The target was the Metanogen output domain-containing protein, or possibly one domain of it.

Target sequence: MTEIKDSELPNNPVEAQGMLIKAFYMKFGKDALPLIREICGKQGRALGLKIKKKLPDTKLTTVAKAFAQTYDPSEVKIVSLSEDQFRIRGTACPFGLENTSRELCEAVMEIDCEYFRAAVSDKINLTITSTIAAGDSYCEASYMIGEEKKK

Starting minibinder sequence: RRRRERLLEFMLRMMEQFFFVLDMVQEAMESGDSPALEAARPAMPEFRDDLEDELDEFLEDDDDDDDEEDREMMREFAEIIRDTLRELLRRLDN

Backbone model:
């Protein structure tokens, strides 16, 4: 940090978001997590509503394919995709969260969770089975449309 | 303690607004469409000006119980945002 400042500038908006989130998290620790989740969720919902207007339907398969097409196929793979499940694996974190924490990744991923809830169904649930943020060799996320959950 | 809550609220508000601006920039960079460019290009300096006004108001509030570290953090936070906007605007124009 004290050695090189200008070399830490982000190359794109997603990296910029990750840098600020990391700085916030490092300052406030665990107290930052619910707050990060809240703002990322609002962001994700807005993005999901926007893509919903551009797609021919709101099926999970349609939205998931559009979502995955924004990534380099050498870095991201669809593991499974059906009408009620979407599982995706990536070998790089676009936000630059490597070796930070699982909890931070989970908070930031509210972007994608709310994206799919807005574009597909409020019943979408996200499970993160592995994450580079925790030191895993890849990220893997599973989105499932659940039946009505018991209260 | 009240000062720390104000710092948290300020940073959250600024990050939330900034992230929406970043999404506009991302859309413009991916599409190159005139409407997206016309929206993103002015939004960045507008947000920068809002950030500067909010930062000035925050820093002028002279309640000095161990707040210099927080003020320095706010300046560093704002500097990151400012530099990012400058770089992204430059890339968008090329």
């Amino acid at each position: 940090m004290t050695e090189i400042k200008d070399s830490e500038l982000p190359n794109n908006p997603v990296e910029a978001q990750g840098m600020l989130i990391k700085a916030f998290y490092m300052k406030f620790g665990k107290d930052a997590l619910p707050l990060i989740r809240e703002i990322c969720g609002k962001q994700g919902r807005a993005l999901g509503l926007k893509i919903k207007k551009k797609l021919p339907d709101t099926k999970l398969t349609t939205v998931a394919k559009a979502f995955a097409q924004t990534y380099d196929p050498s870095e991201v793979k669809i593991v499974s995709l059906s009408e009620d499940q979407f599982r995706i694996r990536g070998t790089a974190c676009p936000f630059g969260l490597e070796n930070t924490s699982r909890e931070l990744c989970e908070a930031v991923m509210e972007i994608d969770c709310e994206y799919f809830r807005a574009a597909v169904s409020d019943k979408i649930n996200l499970t993160i089975t592995s994450t580079i943020a925790a030191g895993d060799s890849y990220c893997e996320a599973s989105y499932m449309i659940g039946e009505e959950k018991k209260k | 303690r009240r000062r720390r809550e104000r710092l948290l609220e300020f940073m959250l508000r600024m990050m939330e607004q900034f992230f929406f601006v970043l999404d506009m920039v991302q859309e413009a960079m991916e599409s190159g469409d005139s409407p997206a460019l016309e929206a993103a290009r002015p939004a960045m300096p507008e947000f920068r000006d809002d950030l500067e006004d909010e930062l000035d108001e925050f820093l002028e509030d002279d309640d000095d119980d161990d707040d210099e570290e927080d003020r320095e953090m706010m300046r560093e936070f704002a500097e990151i945002i400012r530099d990012t906007l400058r770089e992204l605007l430059r890339r968008l124009d090329n």

All structures and binding effects described here came from computational prediction, not measurement.

The first mutant changed binder arginine 4 to isoleucine and valine 25 to isoleucine, and was predicted to bind far more weakly than the starting design, which served as the baseline. In the binder's first helix, Arg4 had rested on target Phe28 near the like-charged Lys27, and Val25 on target Pro13. The mutant could not be placed reliably on the target, and the old contacts did not explain why.

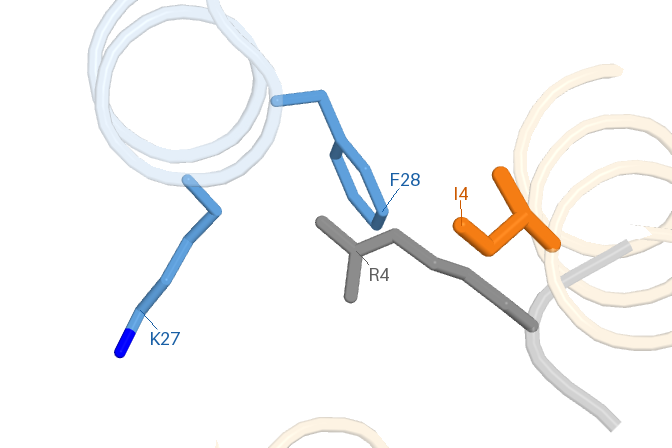
Arginine 4 to isoleucine beside target Lys27 and Phe28, with the old side chain gray, the new one orange and target residues blue. In every panel, a dashed line is a polar contact in that particular model; only those that persist from model to model count as bonds in the text.

Changing phenylalanine 18 to leucine and glutamate 27 to aspartate gave much weaker predicted binding and no dependable pose. Binder Phe18 had covered target Leu20, while binder Glu27 formed salt bridges with target Lys50 and Lys54. Both replacements were smaller and may have fallen short of these partners.

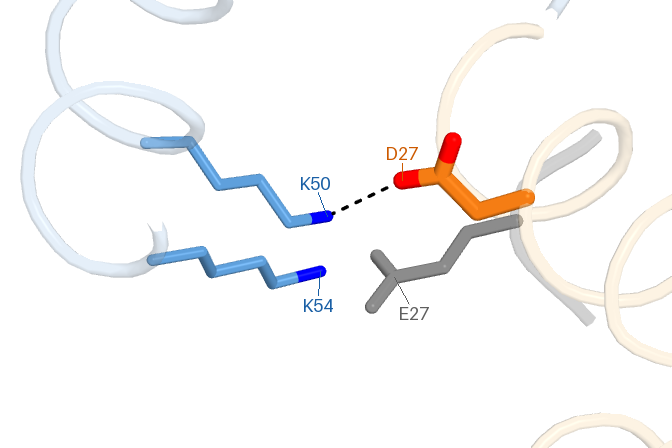
Glutamate 27 to aspartate, with target Lys50 and Lys54.

With leucine 22 to alanine and arginine 91 to alanine, the binder was predicted to bind far more weakly. Binder Leu22 had lain against target Pro13, Ala16 and Gln17, and Arg91, in the third helix, had hydrogen-bonded to the backbone of target Asn11. Alanine could do little of either job, which may explain why no convincing complex emerged.

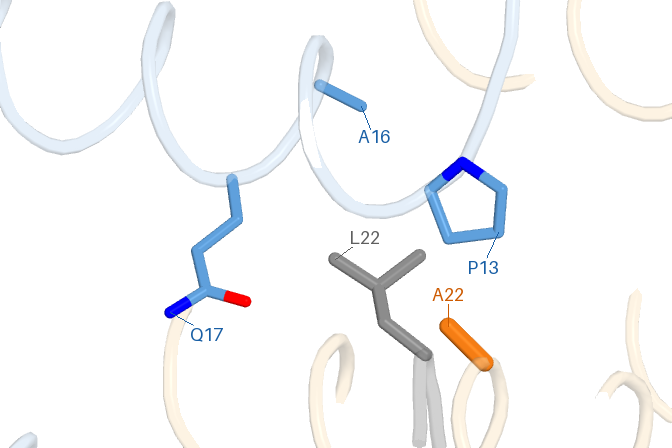
Leucine 22 to alanine, with target Pro13, Ala16 and Gln17.

Phenylalanine 19 to tryptophan with glutamate 69 to aspartate was expected to bind much more weakly, and its placement was uncertain. Binder Phe19 had sat among target Gln17, Leu20, Ile21 and Ile39, where a larger ring might not fit. The shorter acid at 69 may also have strained the salt bridge to target Lys27.

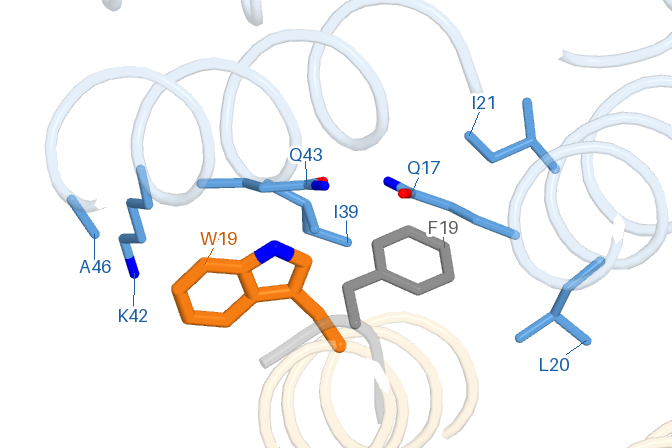
Phenylalanine 19 to tryptophan, with target residues including Gln17, Leu20, Ile21 and Ile39.

Phenylalanine 19 to tryptophan, paired with valine 25 to methionine, was predicted to bind far more weakly. Again there was no reliable pose. The recurrence pointed toward crowding by tryptophan, although a longer side chain next to target Pro13 could have contributed.

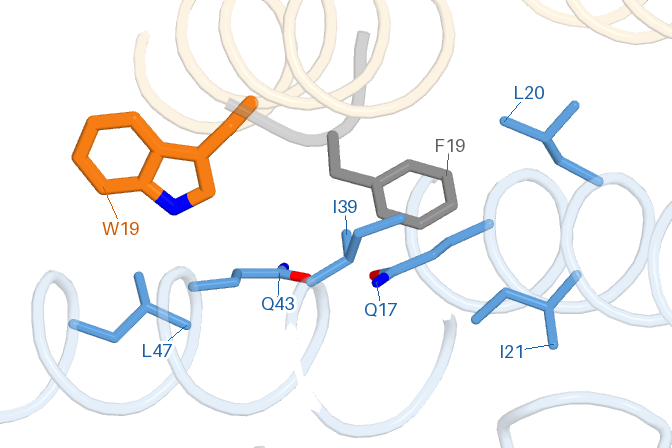
Phenylalanine 19 to tryptophan, with target Gln17, Leu20, Ile21, Ile39, Gln43 and Leu47.

A mutant carrying leucine 22 to alanine and glutamine 26 to alanine showed much weaker predicted binding and could not be positioned with confidence. Both original side chains had touched target Pro13, so trimming them probably uncovered that end of the site. Both mutants with Ala22 had now fared badly, though neither tested it alone.

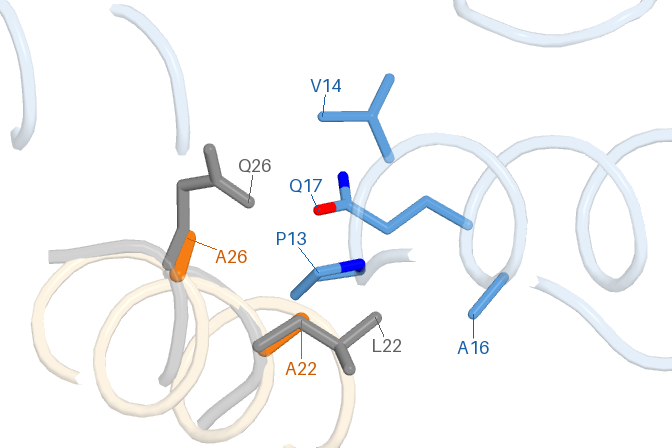
Leucine 22 to alanine and glutamine 26 to alanine, with target Pro13, Val14, Ala16 and Gln17.

Leucine 8 to lysine together with glutamate 76 to tyrosine was predicted to bind far more tightly, and this mutant became the baseline. Binder Lys8 kept the leucine's contacts with target Phe24, Phe28 and Leu35, presumably through its hydrocarbon stem. In the third helix, Glu76 had made no lasting contact, whereas Tyr76 lay against target Ile4 and Ala23. That added nonpolar packing was a plausible source of the gain, but the mutations were not separated. Binder Met15 also reached target Ile21, while binder Phe20 lost contact with target Gln43 and Ala46.

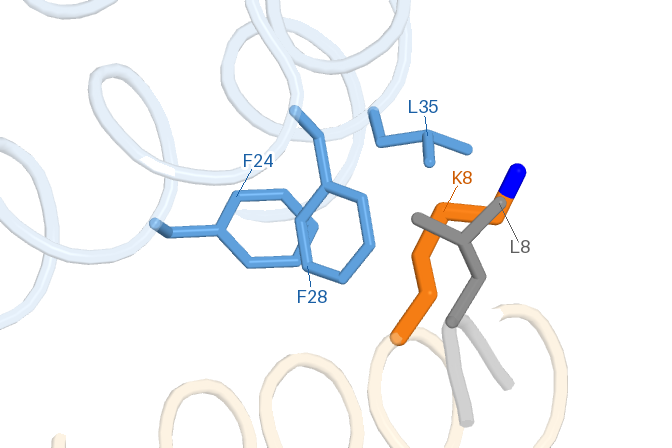
Leucine 8 to lysine, with target Phe24, Phe28 and Leu35.

Phenylalanine 19 to arginine plus arginine 75 to glutamine was predicted to bind much more weakly than the new baseline, with no trustworthy pose. Binder Arg75 had only grazed target Thr2, so the likelier cause was the charge introduced at 19, beside target Ile21 and Ile39.

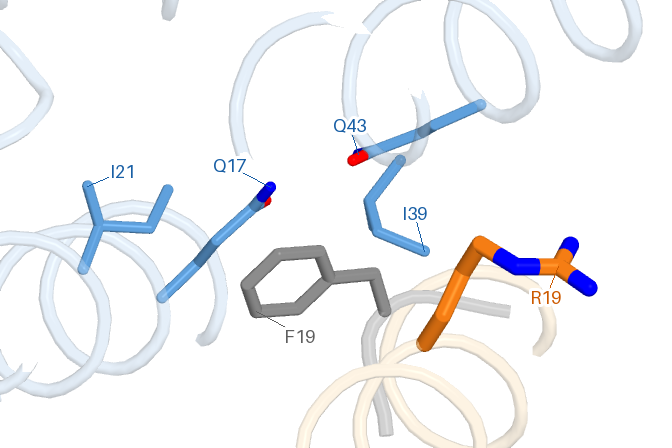
Phenylalanine 19 to arginine, with target Gln17, Ile21, Ile39 and Gln43.

Weaker binding was predicted for phenylalanine 19 to methionine with glutamate 68 to aspartate. Neither acid at 68 engaged the target steadily. Binder Met19 kept target Gln17, Ile39 and Gln43 and reached Cys40, but lost Ile21. The salt bridge from binder Glu27 to target Lys54 also disappeared, suggesting that the flexible side chain seated the helix less well.

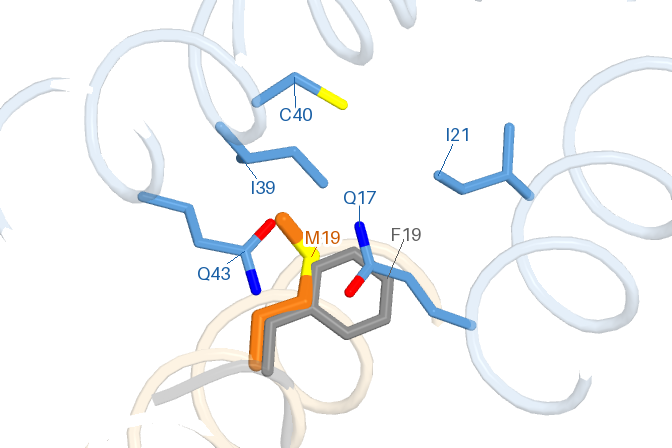
Phenylalanine 19 to methionine, with target Gln17, Ile21, Ile39, Cys40 and Gln43.

The mutant with glutamate 16 to proline and aspartate 70 to glutamine was modelled as binding far more weakly. Binder Pro16 still touched target Ile39, but the salt bridges from position 16 to target Lys42 and from 70 to target Lys27 were gone. Proline may also have distorted the first helix. The binder shifted, gaining contact around target Pro13 while its Lys8 and Leu12 left target Phe24.

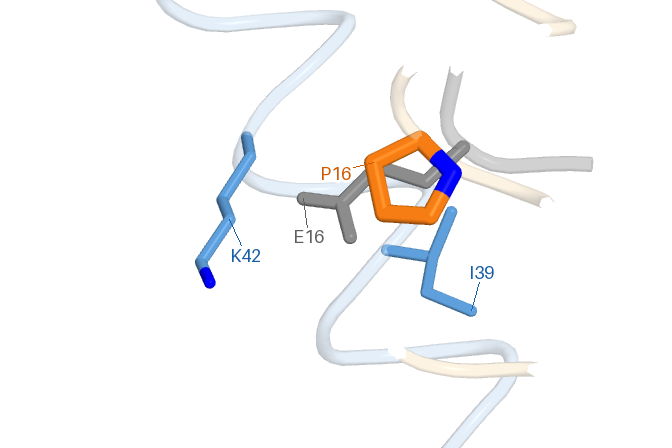
Glutamate 16 to proline, with target Ile39 and Lys42.

Methionine 15 to tryptophan and phenylalanine 19 to serine together led to much weaker predicted binding and no well-defined complex. Binder Met15 had fitted among target Leu20, Ile21, Phe24 and Ile39. Tryptophan may have overfilled that space, while serine offered almost no nonpolar surface one turn along.

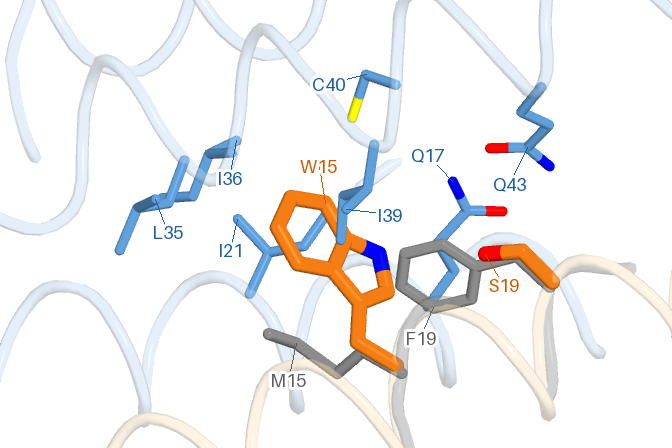
Methionine 15 to tryptophan and phenylalanine 19 to serine, overlaid on the baseline pose, with target residues including Ile21, Leu35 and Ile39.

Leucine 12 to alanine with glutamate 79 to arginine left predicted binding about the same, and neither was kept. Binder Ala12 only brushed target Phe24, Leu35 and Ile39, which the leucine had covered. Binder Arg79 retained target Ile4, reached Leu9 and formed a salt bridge with Asp6, so a loss and a gain may have cancelled.

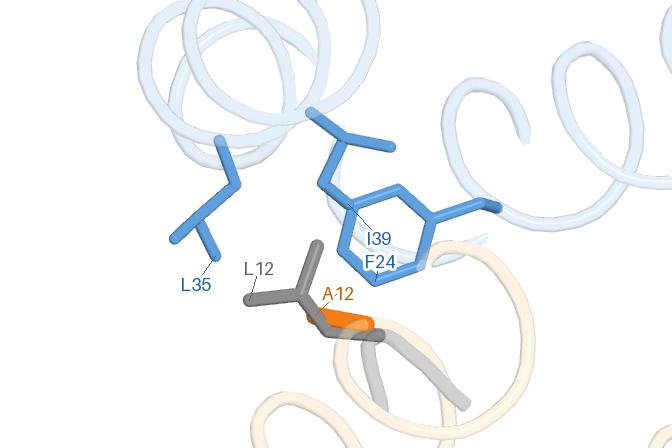
Leucine 12 to alanine, with target Phe24, Leu35 and Ile39.

Arginine 4 to methionine and aspartate 83 to valine made little difference to predicted binding, and the baseline stood. Binder Met4 touched target Lys27 as well as Phe28, and binder Val83 met target Leu9 as the aspartate had. Neither charge seemed essential.

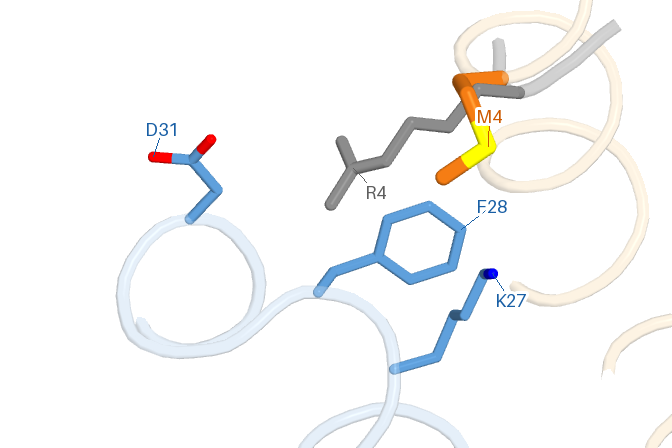
Arginine 4 to methionine, with target Lys27, Phe28 and Asp31.

When arginine 4 to methionine came with glutamate 79 to proline, the binder was predicted to bind far more weakly and had no credible pose. Met4 had just been tolerated, as had arginine at 79, so proline was the likely cause. It probably disrupted the third helix where Glu79 had met target Ile4.

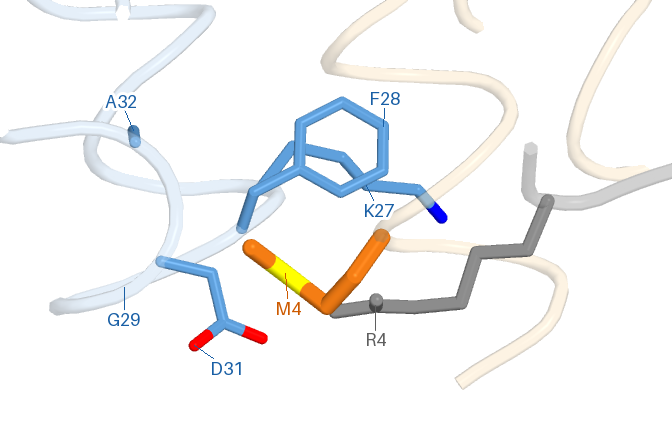
Arginine 4 to methionine, overlaid on the baseline pose, with target residues including Lys27, Phe28 and Asp31.

Phenylalanine 19 to threonine with aspartate 23 to valine was predicted to bind about as tightly as the baseline and was not adopted. Binder Thr19 kept target Gln17, Ile39 and Gln43 but lost Ile21. Binder Val23 gave up the hydrogen bond to target Gln43, yet extended its packing from Gln43 and Leu47 to Ala46 and Lys50. This may have offset the missing ring, which evidently was not indispensable.

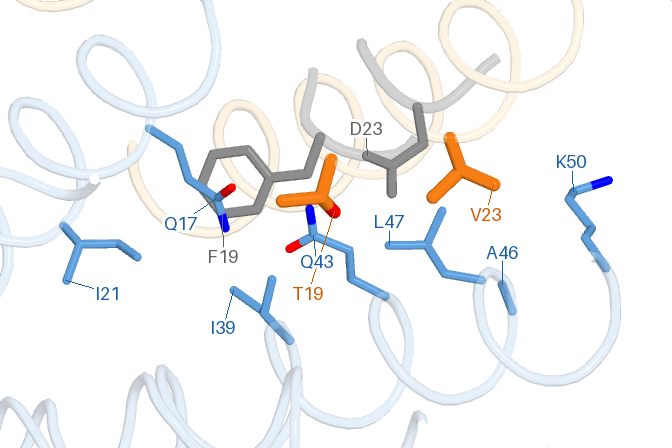
Phenylalanine 19 to threonine and aspartate 23 to valine, with target Gln17, Ile21, Ile39, Gln43, Ala46, Leu47 and Lys50.

Predicted binding was much weaker for lysine 8 to leucine with methionine 11 to glutamate, and the pose was unreliable. Leu8 merely restored the starting residue, which had been compatible with a modelled complex. Suspicion therefore fell on binder Glu11, which put a charge where methionine had lain against target Phe24 and Phe28.

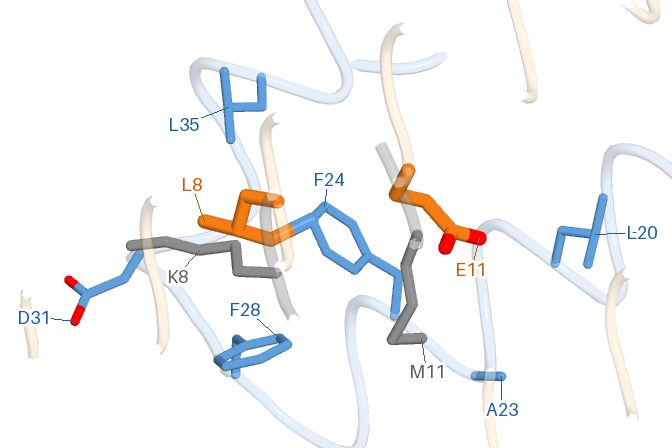
Lysine 8 to leucine and methionine 11 to glutamate, with target residues including Phe24, Phe28 and Leu35.

Leucine 22 to phenylalanine and aspartate 23 to threonine left predicted binding essentially unchanged, so the baseline stayed. Binder Phe22 kept target Pro13 and added Val14, while binder Thr23 preserved the hydrogen bond to target Gln43 and the contact with Leu47. Both seemed to fill much the same roles as before.

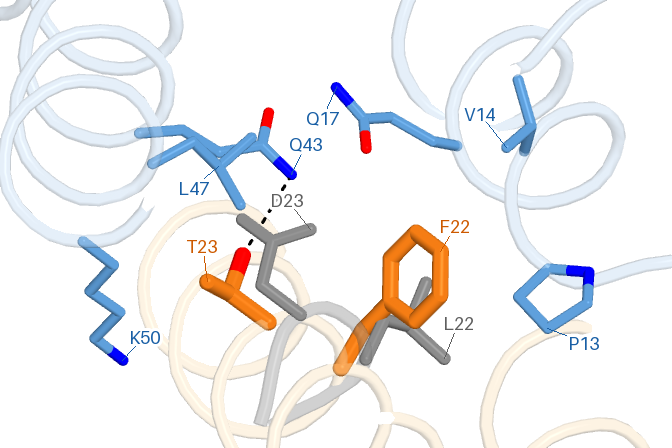
Leucine 22 to phenylalanine and aspartate 23 to threonine, with target Pro13, Val14, Gln17, Gln43, Leu47 and Lys50.

Methionine 11 to leucine with aspartate 83 to histidine was predicted to bind more tightly and became the baseline. Binder Leu11 stayed on target Phe24 but no longer reached Phe28. Binder His83 kept target Leu9, packed against Pro10 and hydrogen-bonded to its backbone. Since valine at 83 had brought no evident gain, these new loop contacts were a reasonable explanation, although the leucine could have contributed.

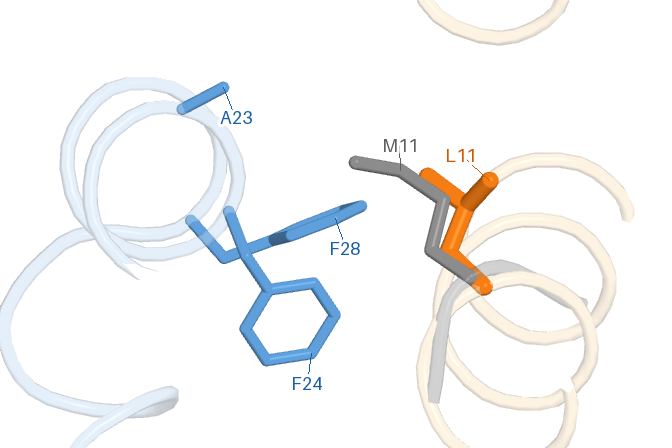
Methionine 11 to leucine, with target Ala23, Phe24 and Phe28.

This mutant was the best design overall and was predicted, with a confidently modelled interface, to bind far more tightly than the start. It carried leucine 8 to lysine, methionine 11 to leucine, glutamate 76 to tyrosine and aspartate 83 to histidine.

Final sequence: RRRRERLKEFLLRMMEQFFFVLDMVQEAMESGDSPALEAARPAMPEFRDDLEDELDEFLEDDDDDDDEEDREMMRYFAEIIRHTLRELLRRLDN

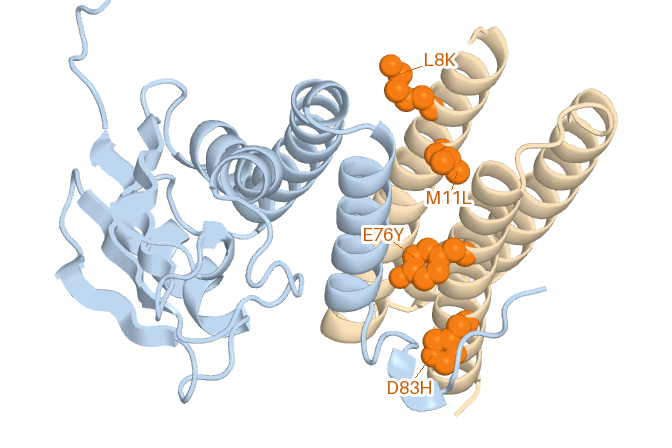
The final complex, with the target pale blue, the binder pale orange and side chains that differ from the start as orange spheres.

Overall, the predictions favored nonpolar side chains from the binder's first helix on target Leu20, Ile21, Phe24, Phe28, Leu35 and Ile39. Binder Leu11, Met15 and Phe19 were central there, flanked by Leu7, Leu12 and the stem of Lys8. Smaller residues at 12 or 19 held level only alongside new contacts elsewhere. Position 22 suited leucine or phenylalanine over target Pro13, and position 23 accepted either a hydrogen bond to target Gln43 or broader packing.

On the third helix, the favored designs covered target Leu20 with Phe77, Ile80 and Ile81, and engaged the target's N-terminal region with an aromatic ring at 76 and a hydrogen-bonding histidine at 83. They also kept binder acids at 16, 27, 69 and 70 opposite target Lys42, Lys50, Lys54 and Lys27. Since mutations always came in pairs, individual blame remained an inference, but the predictions argued against helical prolines, charges at 11 or 19, tryptophan at 15 or 19, serine at 19, alanine at 22, and shortening or removing the salt-bridging acids.